Designing a nanobody against serine and arginine rich splicing factor 11

This site on serine and arginine rich splicing factor 11 poses a problem of mixed chemistry. Its helices and strands display leucine, valine, methionine and phenylalanine side chains, with polar groups among them. A binder has to shield the oily surface from water without stranding those polar groups. All structures and binding changes described here come from computation, and none has been observed in an experiment.

Target sequence: MNCTTNVVQVTNVSPSTTSEQMRMLFGFLGTIEELKLFPPDESPLPVTSRVCFVKFQESESVGVSQHLTNTVFVDRALIVVPFAEEGKSRAPSLMAESGPLPANRGL

Starting nanobody: QVQLQESGGGLVQPGGSLRLSCAASGLTSTILIMGWFRQAPGKEREFVAMILSGSGYTDYADSVKGRFTISRDNGKNTVYLQMDSLKPEDTAVYYCAALSTTRLGDLEDLPGISWGQGTQVTVSS

Predicted structure:
């Protein structure tokens, strides 16, 4: 069975990392349609890590971005895996944030 | 903060070759990604090639695959763009870019993008 996705899940993200810093990083690897960081930048919640979802314009960028797994970003090594979208309400709500920058490799 | 210094641009005939270099300095920073972008007059800046500093993984824009090769020296502070089989469509200002982190004390690093000044490549008969 062949399961193609345009979304990666990024875990082990530093609690001090912002959504703009994640856009900066993943925008080097592909054109981003949507990006959502949990908890969001404004959240006062004391957390030990964050989770980021990045939806790329092209599914090939999912493969490229997985090469960032074990790269230390800010203070810890990222884990980047494909995220299988089920088309459920949670995924649309997650990806409903402000639109991504449109440029090729969004720099 | 990383500083990038580009060199190697120039005028070349179609079918010719050029090698661009980008030297990075800024010893308080760790470079995660280096790459090349280009901008032709009246167009948006576009991705050309990149290399991940850790793994050495490379990726290329479709328009340059098979003709351009990104590489780095053993010290990994200089990257090169070997451009073969050049076409008039490759005419642009070529920019080196780096994504790096700069240590601010012991607790965390600040990521940032640095850009070179650009080097002109002109392919004309």
């Amino acid at each position: 069975m062949n399961c193609t996705t345009n979304v990666v899940q990024v875990t082990n993200v530093s609690p001090s990392t912002t959504s703009e810093q994640m856009r900066m990083l993943f925008g080097f690897l592909g054109t981003i349609e949507e990006l959502k960081l949990f908890p969001p930048d404004e959240s006062p919640l004391p957390v030990t890590s964050r989770v980021c979802f990045v939806k790329f314009q092209e599914s090939e960028s999912v493969g490229v971005s997985q090469h960032l797994t074990n790269t230390v970003f800010v203070d810890r090594a990222l884990i980047v895996v494909p995220f299988a979208e089920e088309g459920k309400s949670r995924a649309p709500s997650l990806m409903a944030e402000s639109g991504p920058l449109p440029a090729n490799r969004g720099l | 903060q990383v500083q990038l210094q580009e060199s190697g641009g120039g005028l070349v005939q179609p079918g010719g070759s050029l090698r661009l270099s980008c030297a990075a300095s800024g010893l308080t920073s760790t470079i995660l990604i280096m790459g090349w972008f280009r901008q032709a007059p009246g167009k948006e800046r576009e991705f050309v090639a990149m290399i991940l500093s850790g793994s050495g993984y490379t990726d290329y824009a479709d328009s340059v695959k098979g003709r351009f090769t990104i590489s780095r020296d053993n010290g990994k502070n200089t990257v090169y763009l070997q451009m073969d089989s050049l076409k008039p469509e490759d005419t642009a200002v070529y920019y080196c870019a780096a994504l790096s982190t700069t240590r601010l004390g012991d607790l965390e690093d600040l990521p940032g993008i640095s850009w070179g000044q650009g080097t002109q490549v002109t392919v004309s008969s």

Numbering runs sequentially along each chain, without an antibody scheme. Every replacement is in the binder, whose three variable loops are CDR1, CDR2 and CDR3. Each mutant is built on and compared with the current lead, initially the starting nanobody.

The G35Y/D109N mutant is predicted to bind far less well than the current lead. The binder docks differently: CDR1 position 35, which grazed target Phe28 as glycine, now grazes target Pro39, and CDR3 position 109 loses target Val74. A tyrosine ring may not fit where glycine sat, though either replacement could be responsible.

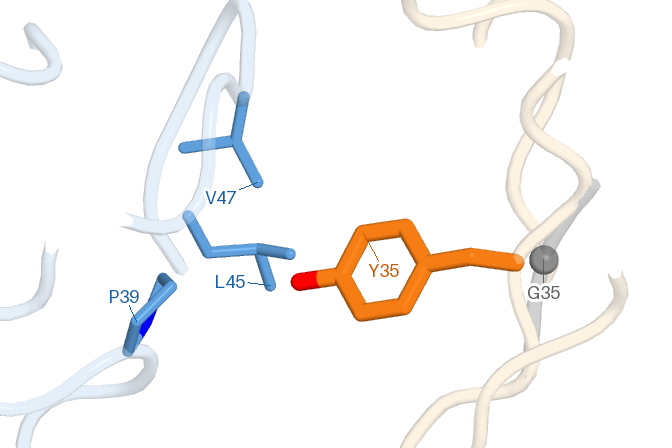
G35Y near target Pro39, Leu45 and Val47, with the old binder laid onto the new pose; the old side chain is gray, the new one orange and target residues blue. Dashes in these pictures mark polar contacts in a single prediction; only those that persist from model to model count as bonds in the text.

In the model, Y57L/L99I appears strongly unfavorable to binding. Leu57 in CDR2 keeps tyrosine's contacts with target Val64 and His67, but Ile99 in CDR3 retains only target Leu25 and Phe28, losing Met24. Binder Leu32 and Leu52 also lose contacts. Isoleucine branches closer to the backbone than leucine, which may spoil the fit.

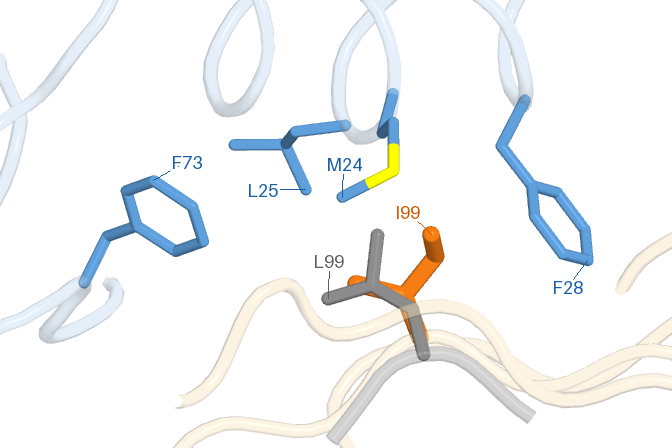
L99I with target Met24, Leu25, Phe28 and Phe73.

After I33M/E108L, the binder is expected to hold the target much more loosely than the current lead does. Ile33 in CDR1 rested against target Phe28, and Glu108 in CDR3 made a hydrogen bond to target Ser16, which a leucine side chain cannot do. The mutant has no reliable placement, so the blame cannot be divided.

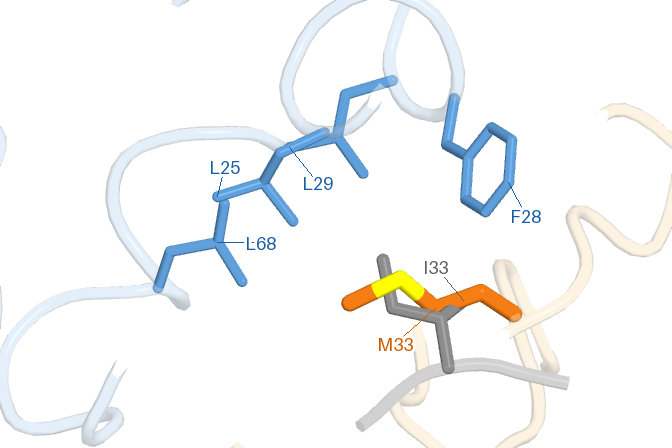
I33M with target Leu25, Phe28, Leu29 and Leu68.

The computed binding of M50W/P111S falls far short of the current lead's. Met50 in CDR2 lay against target Phe28, and Pro111 in CDR3 against target Gln21, Phe73 and Val74. The model cannot settle on a complex. Tryptophan may crowd the first spot, while small, polar serine may cover the second poorly.

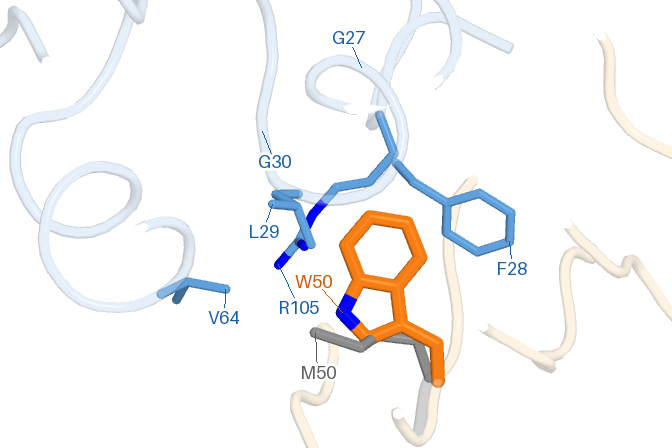
M50W near target Phe28, Leu29 and Val64, with the mutant laid onto the earlier pose.

T30D/P111V seems unfavorable to predicted binding. CDR1 position 30 has no lasting target contact as either residue. Val111 keeps target Gln21 and Phe73 and trades Val74 for Met24, while binder Ile113 loses Met24 and binder Thr101 gains Phe73. These exchanges do not clearly explain the decline.

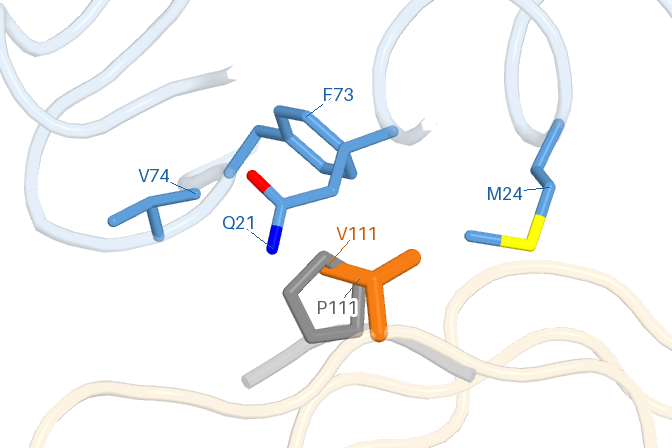
P111V with target Gln21, Met24, Phe73 and Val74.

With L107R/P111V, the modelled grip is tighter than the current lead's, and both replacements are carried forward. Val111 makes the same trade as before, and binder Met50 and Thr101 gain target Leu29 and Phe73, respectively. Binder position 107 in CDR3 goes from brushing target Asp75 to having no stable contact, and arginine may suit that exposure better than leucine. Since Val111 appears in both a loss and a gain, its companion replacement evidently matters.

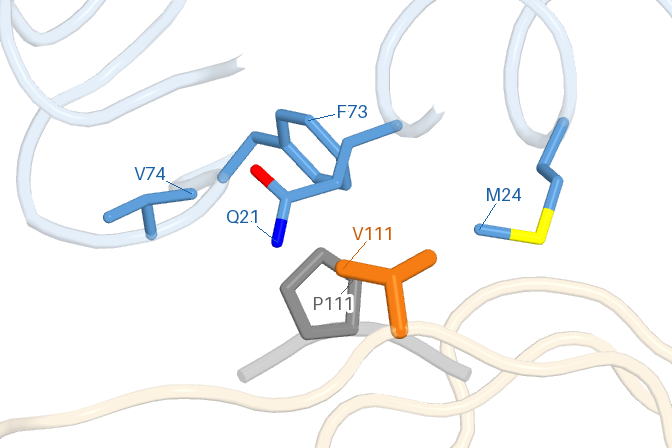
P111V with target Gln21, Met24, Phe73 and Val74.

L99I/D109I is predicted to underperform the current lead by a wide margin. Of target Met24, Leu25 and Phe28, Ile99 keeps only Phe28, and binder Val111 also loses Met24. Ile109 loses the hydrogen bond from its backbone to target Gln21 and only skims Val74. Two side chains branched near the backbone may distort CDR3.

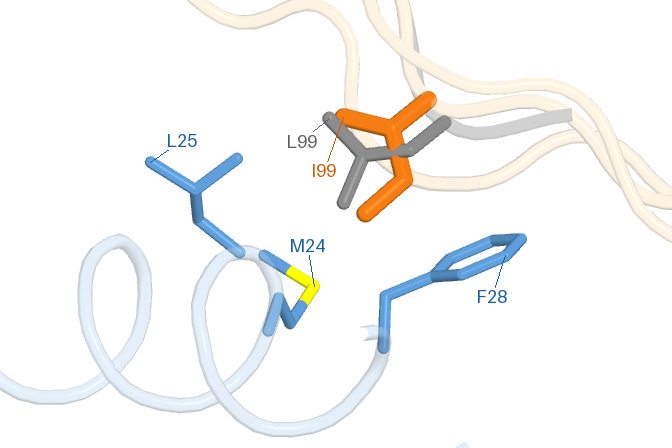
L99I with target Met24, Leu25 and Phe28.

Y57F/L99F looks unfavorable to binding in the model. Phe57 preserves the contacts with target Val64 and His67, and Phe99 keeps all of leucine's partners while adding target Phe73. Touching more of the target need not mean fitting it better, and the contacts leave this loss unexplained.

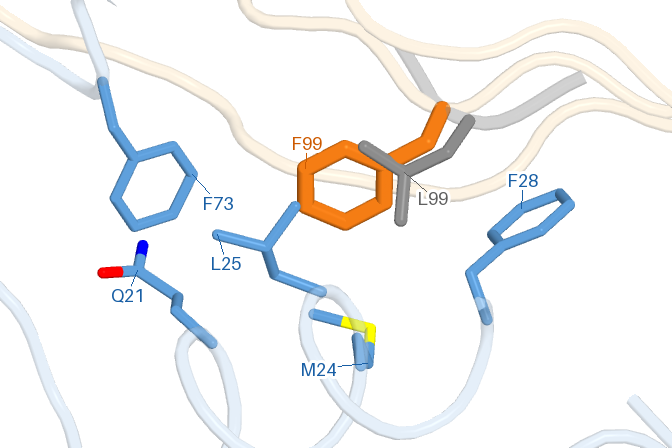
L99F with target Gln21, Met24, Leu25, Phe28 and Phe73.

After D109W, the binder's predicted hold is far looser than the current lead's. Asp109 touched target Val74 and bonded through its backbone to target Gln21, whereas the mutant yields no trustworthy complex. This single replacement implicates tryptophan directly, perhaps because its fused rings are awkward to accommodate here.

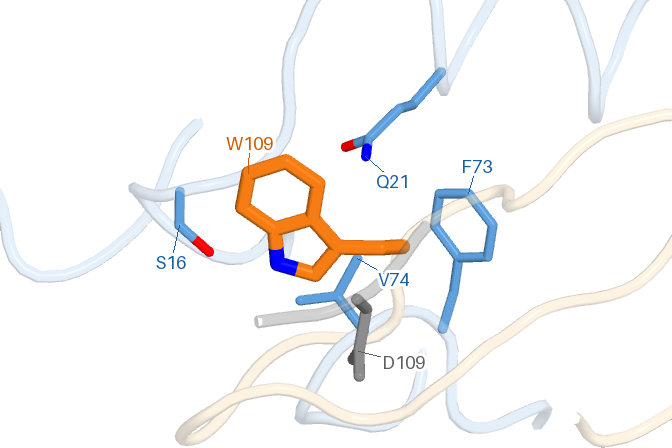
D109W near target Ser16, Gln21, Phe73 and Val74, with the mutant laid onto the earlier pose.

The L32N/Y57F mutant trails the current lead badly in computed binding. Phe57 again keeps target Val64 and His67. In CDR1, Asn32 swaps leucine's contact with target Phe73 for a hydrogen bond to the backbone of target Val72, and binder Thr101 loses Phe73 too. The bond probably does not repay uncovering that ring.

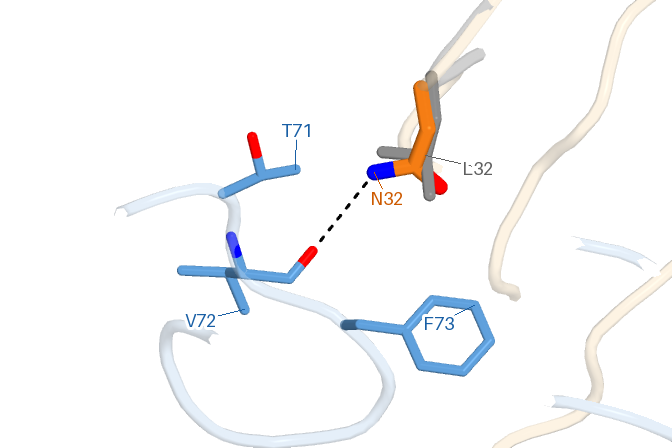
L32N with target Thr71, Val72 and Phe73.

The model finds L52W/D59Y, both in CDR2, highly unfavorable to binding. Trp52 loses target Leu68, gains Leu29 and Val64, and bonds to the backbone of His67. Tyr59 replaces a salt bridge to target Arg105 with a hydrogen bond to target Glu60. Binder Phe37 and Phe47 also lose Arg105, and Leu32 slips from target Phe73 to Thr71, suggesting that the larger rings disturb the wider fit.

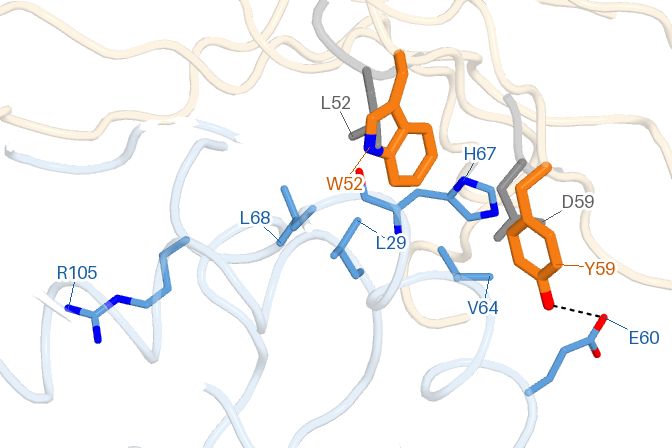
L52W/D59Y with target Leu29, Glu60, Val64, His67, Leu68 and Arg105.

With L32S, the expected hold is much weaker than the current lead's. Leu32 leaned against target Phe73, and with serine the binder finds no dependable position. This lone replacement suggests that position 32 needs a substantial nonpolar side chain, in agreement with the asparagine mutant.

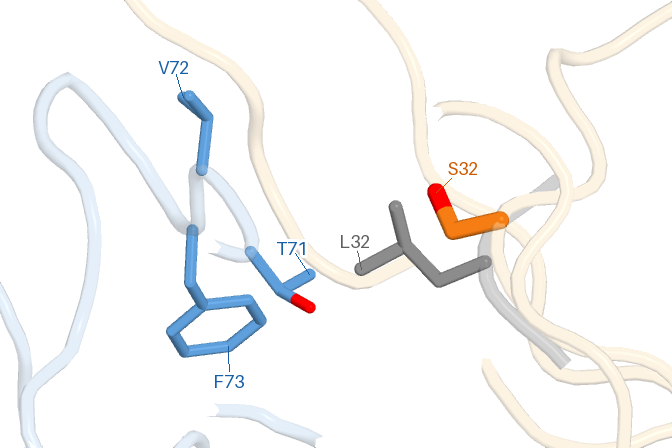
L32S with target Thr71, Val72 and Phe73.

G35P/D109W is predicted to bind far worse than the current lead. Gly35 lay just within reach of target Phe28, and Asp109 met target Gln21 and Val74, but no convincing complex now emerges. Proline can disrupt a strand, yet Trp109 alone already does this much damage, so little is learned about position 35.

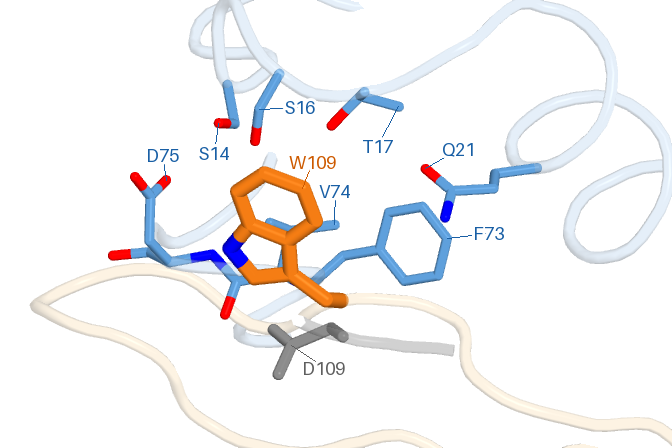
D109W near target Ser16, Gln21, Phe73 and Val74, with the mutant laid onto the earlier pose.

G35R/D109T appears very unfavorable to modelled binding. Arg35 presses against target Phe28 and bonds to its backbone, but the binder shifts, parting its Phe37 from Phe28 and its Leu32 from target Phe73. Thr109 loses target Val74 and its bond to Gln21. Filling the space beside glycine may displace better contacts.

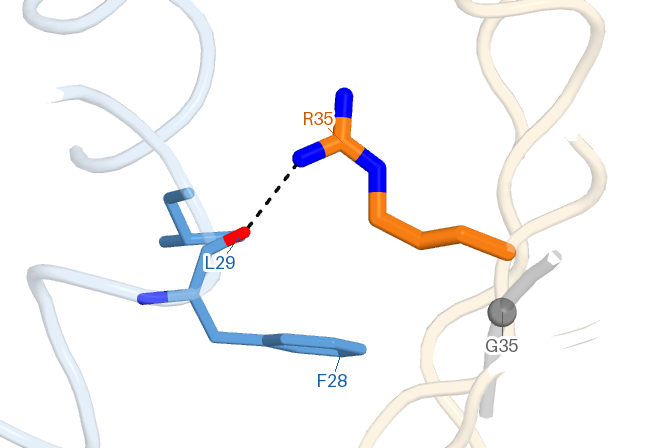
G35R with target Phe28 and Leu29.

After D109Y/L110N, the binder is predicted to hold on more tightly than the current lead, and this mutant takes its place. Tyr109 retains the backbone bond to target Gln21 and the contact with Val74, while the backbone of binder Arg107 gains a bond to target Ser16. Position 110 stays clear of the target, where polar asparagine may be more comfortable. Neither replacement can claim sole credit, but tyrosine shows that size alone is an incomplete explanation for tryptophan's result.

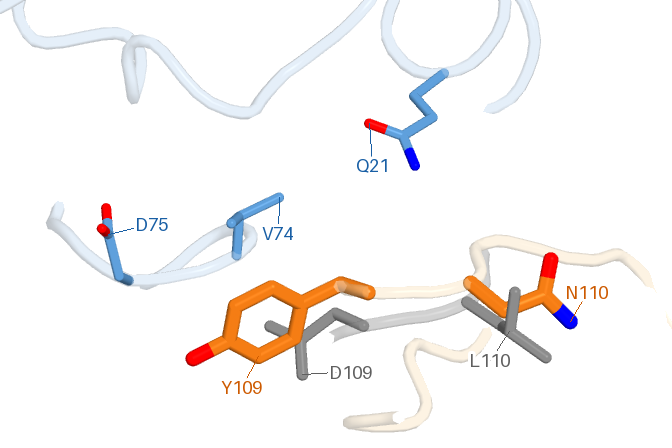
D109Y/L110N with target Gln21, Val74 and Asp75.

The T101Q mutant outperforms the current lead in predicted binding and becomes the new lead. In CDR3, Gln101 preserves threonine's contact with target Phe73 and adds a hydrogen bond to the backbone of target Val74. The gain belongs to this one replacement, probably because the longer side chain reaches a polar partner while still covering the ring.

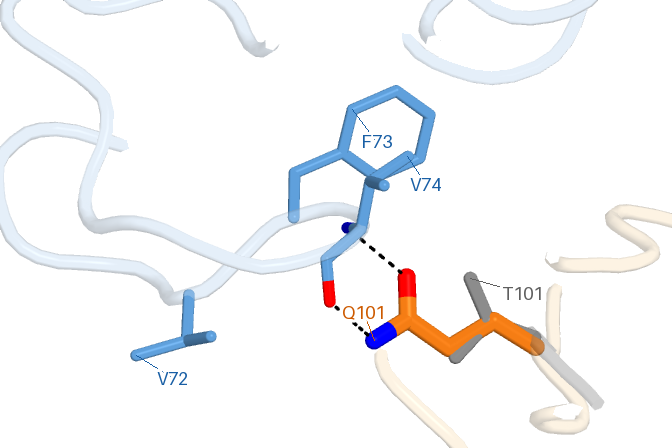
T101Q with target Val72, Phe73 and Val74.

L52I/Y57G seems inconsequential for computed binding, so the current lead stays. Ile52 keeps target His67 and Leu68, whereas Gly57 loses target Val64 and only brushes His67. New bonds from binder Ser55 and Tyr109 to the target backbone, at His67 and Val74 respectively, may compensate for the missing ring.

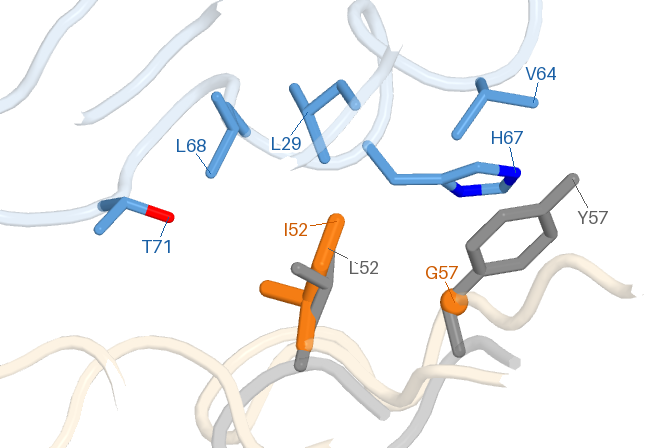
L52I/Y57G with target Leu29, Val64, His67, Leu68 and Thr71.

With L32W/Y109R, the modelled grip is looser than the current lead's. Trp32 keeps target Phe73, Arg109 keeps target Gln21 and Val74, and each adds a bond to the target backbone. However, position 109 loses target Asp75, binder Ala97 loses target Phe28, and Gln101 loses both its interactions. The newcomers may be competing with Gln101 for the same stretch of target.

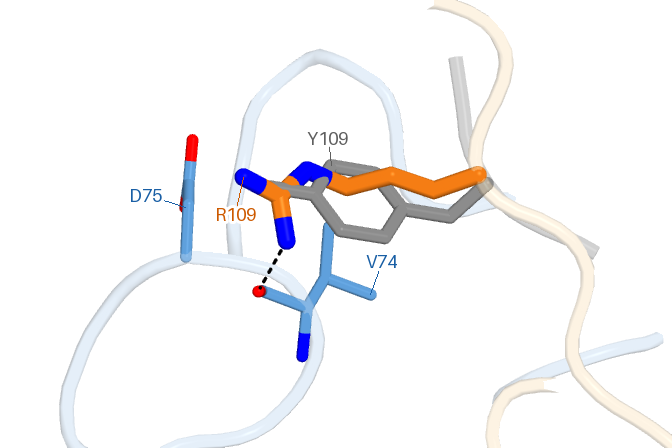
Y109R with target Val74 and Asp75, with the old binder laid onto the new pose.

Y57Q/I113G is predicted to underperform the current lead. Gln57 bonds to target His67 but gives up Val64. In CDR3, Gly113 hardly reaches target Met24, which isoleucine covered, while binder Val111 loses Met24 and Ala97 loses target Phe28. Since position 57 tolerated glycine in another pairing, exposing Met24 is the likelier cause, though this is not isolated.

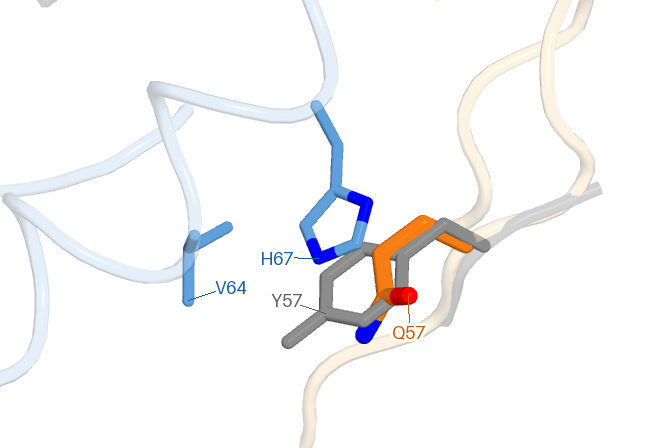
Y57Q with target Val64 and His67.

The best design overall carries T101Q/L107R/D109Y/L110N/P111V, all in CDR3. It is predicted to bind far better than the starting nanobody, and its interface is modelled with confidence.

Final nanobody: QVQLQESGGGLVQPGGSLRLSCAASGLTSTILIMGWFRQAPGKEREFVAMILSGSGYTDYADSVKGRFTISRDNGKNTVYLQMDSLKPEDTAVYYCAALSQTRLGDREYNVGISWGQGTQVTVSS

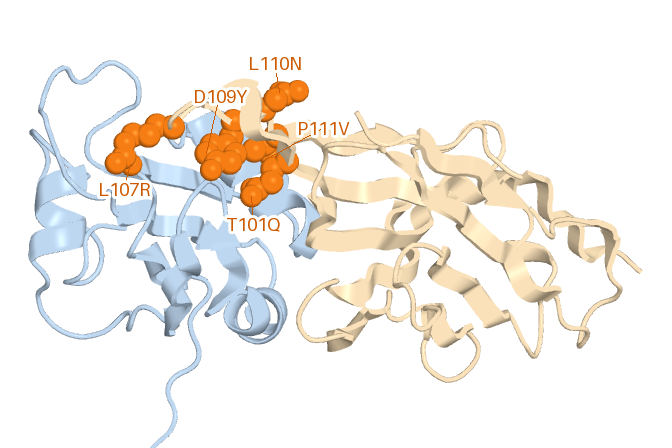
The whole final complex, with the target pale blue, the binder pale orange and the side chains that differ from the start shown as orange spheres.

The predictions favor close nonpolar cover of target Met24, Leu25, Phe28 and Phe73. Binder Ile33, Phe37, Met50, Ala97 and Leu99 surround Phe28, and Leu99 joins Val111 and Ile113 over Met24. Leucine is the best-supported choice at 99, and also at 32, which faces Phe73. Beside target His67 and Leu68, binder position 52 appears to accept leucine or isoleucine, and the ring at 57 can be dispensable.

Polar groups are favored where they add to this cover. Gln101, bonding to the target's Val74 backbone, is the clearest case. Tyr109 keeps its backbone bond to target Gln21, and polar side chains appear acceptable at 107 and 110. The predictions argue against small polar residues at 32, tryptophan at 109 and hydrogen bonds gained at the expense of nonpolar contact. Less firmly, because the replacements came in pairs, they discourage enlarging Gly35, placing tryptophan at 50 or 52, and removing the side chain at 113.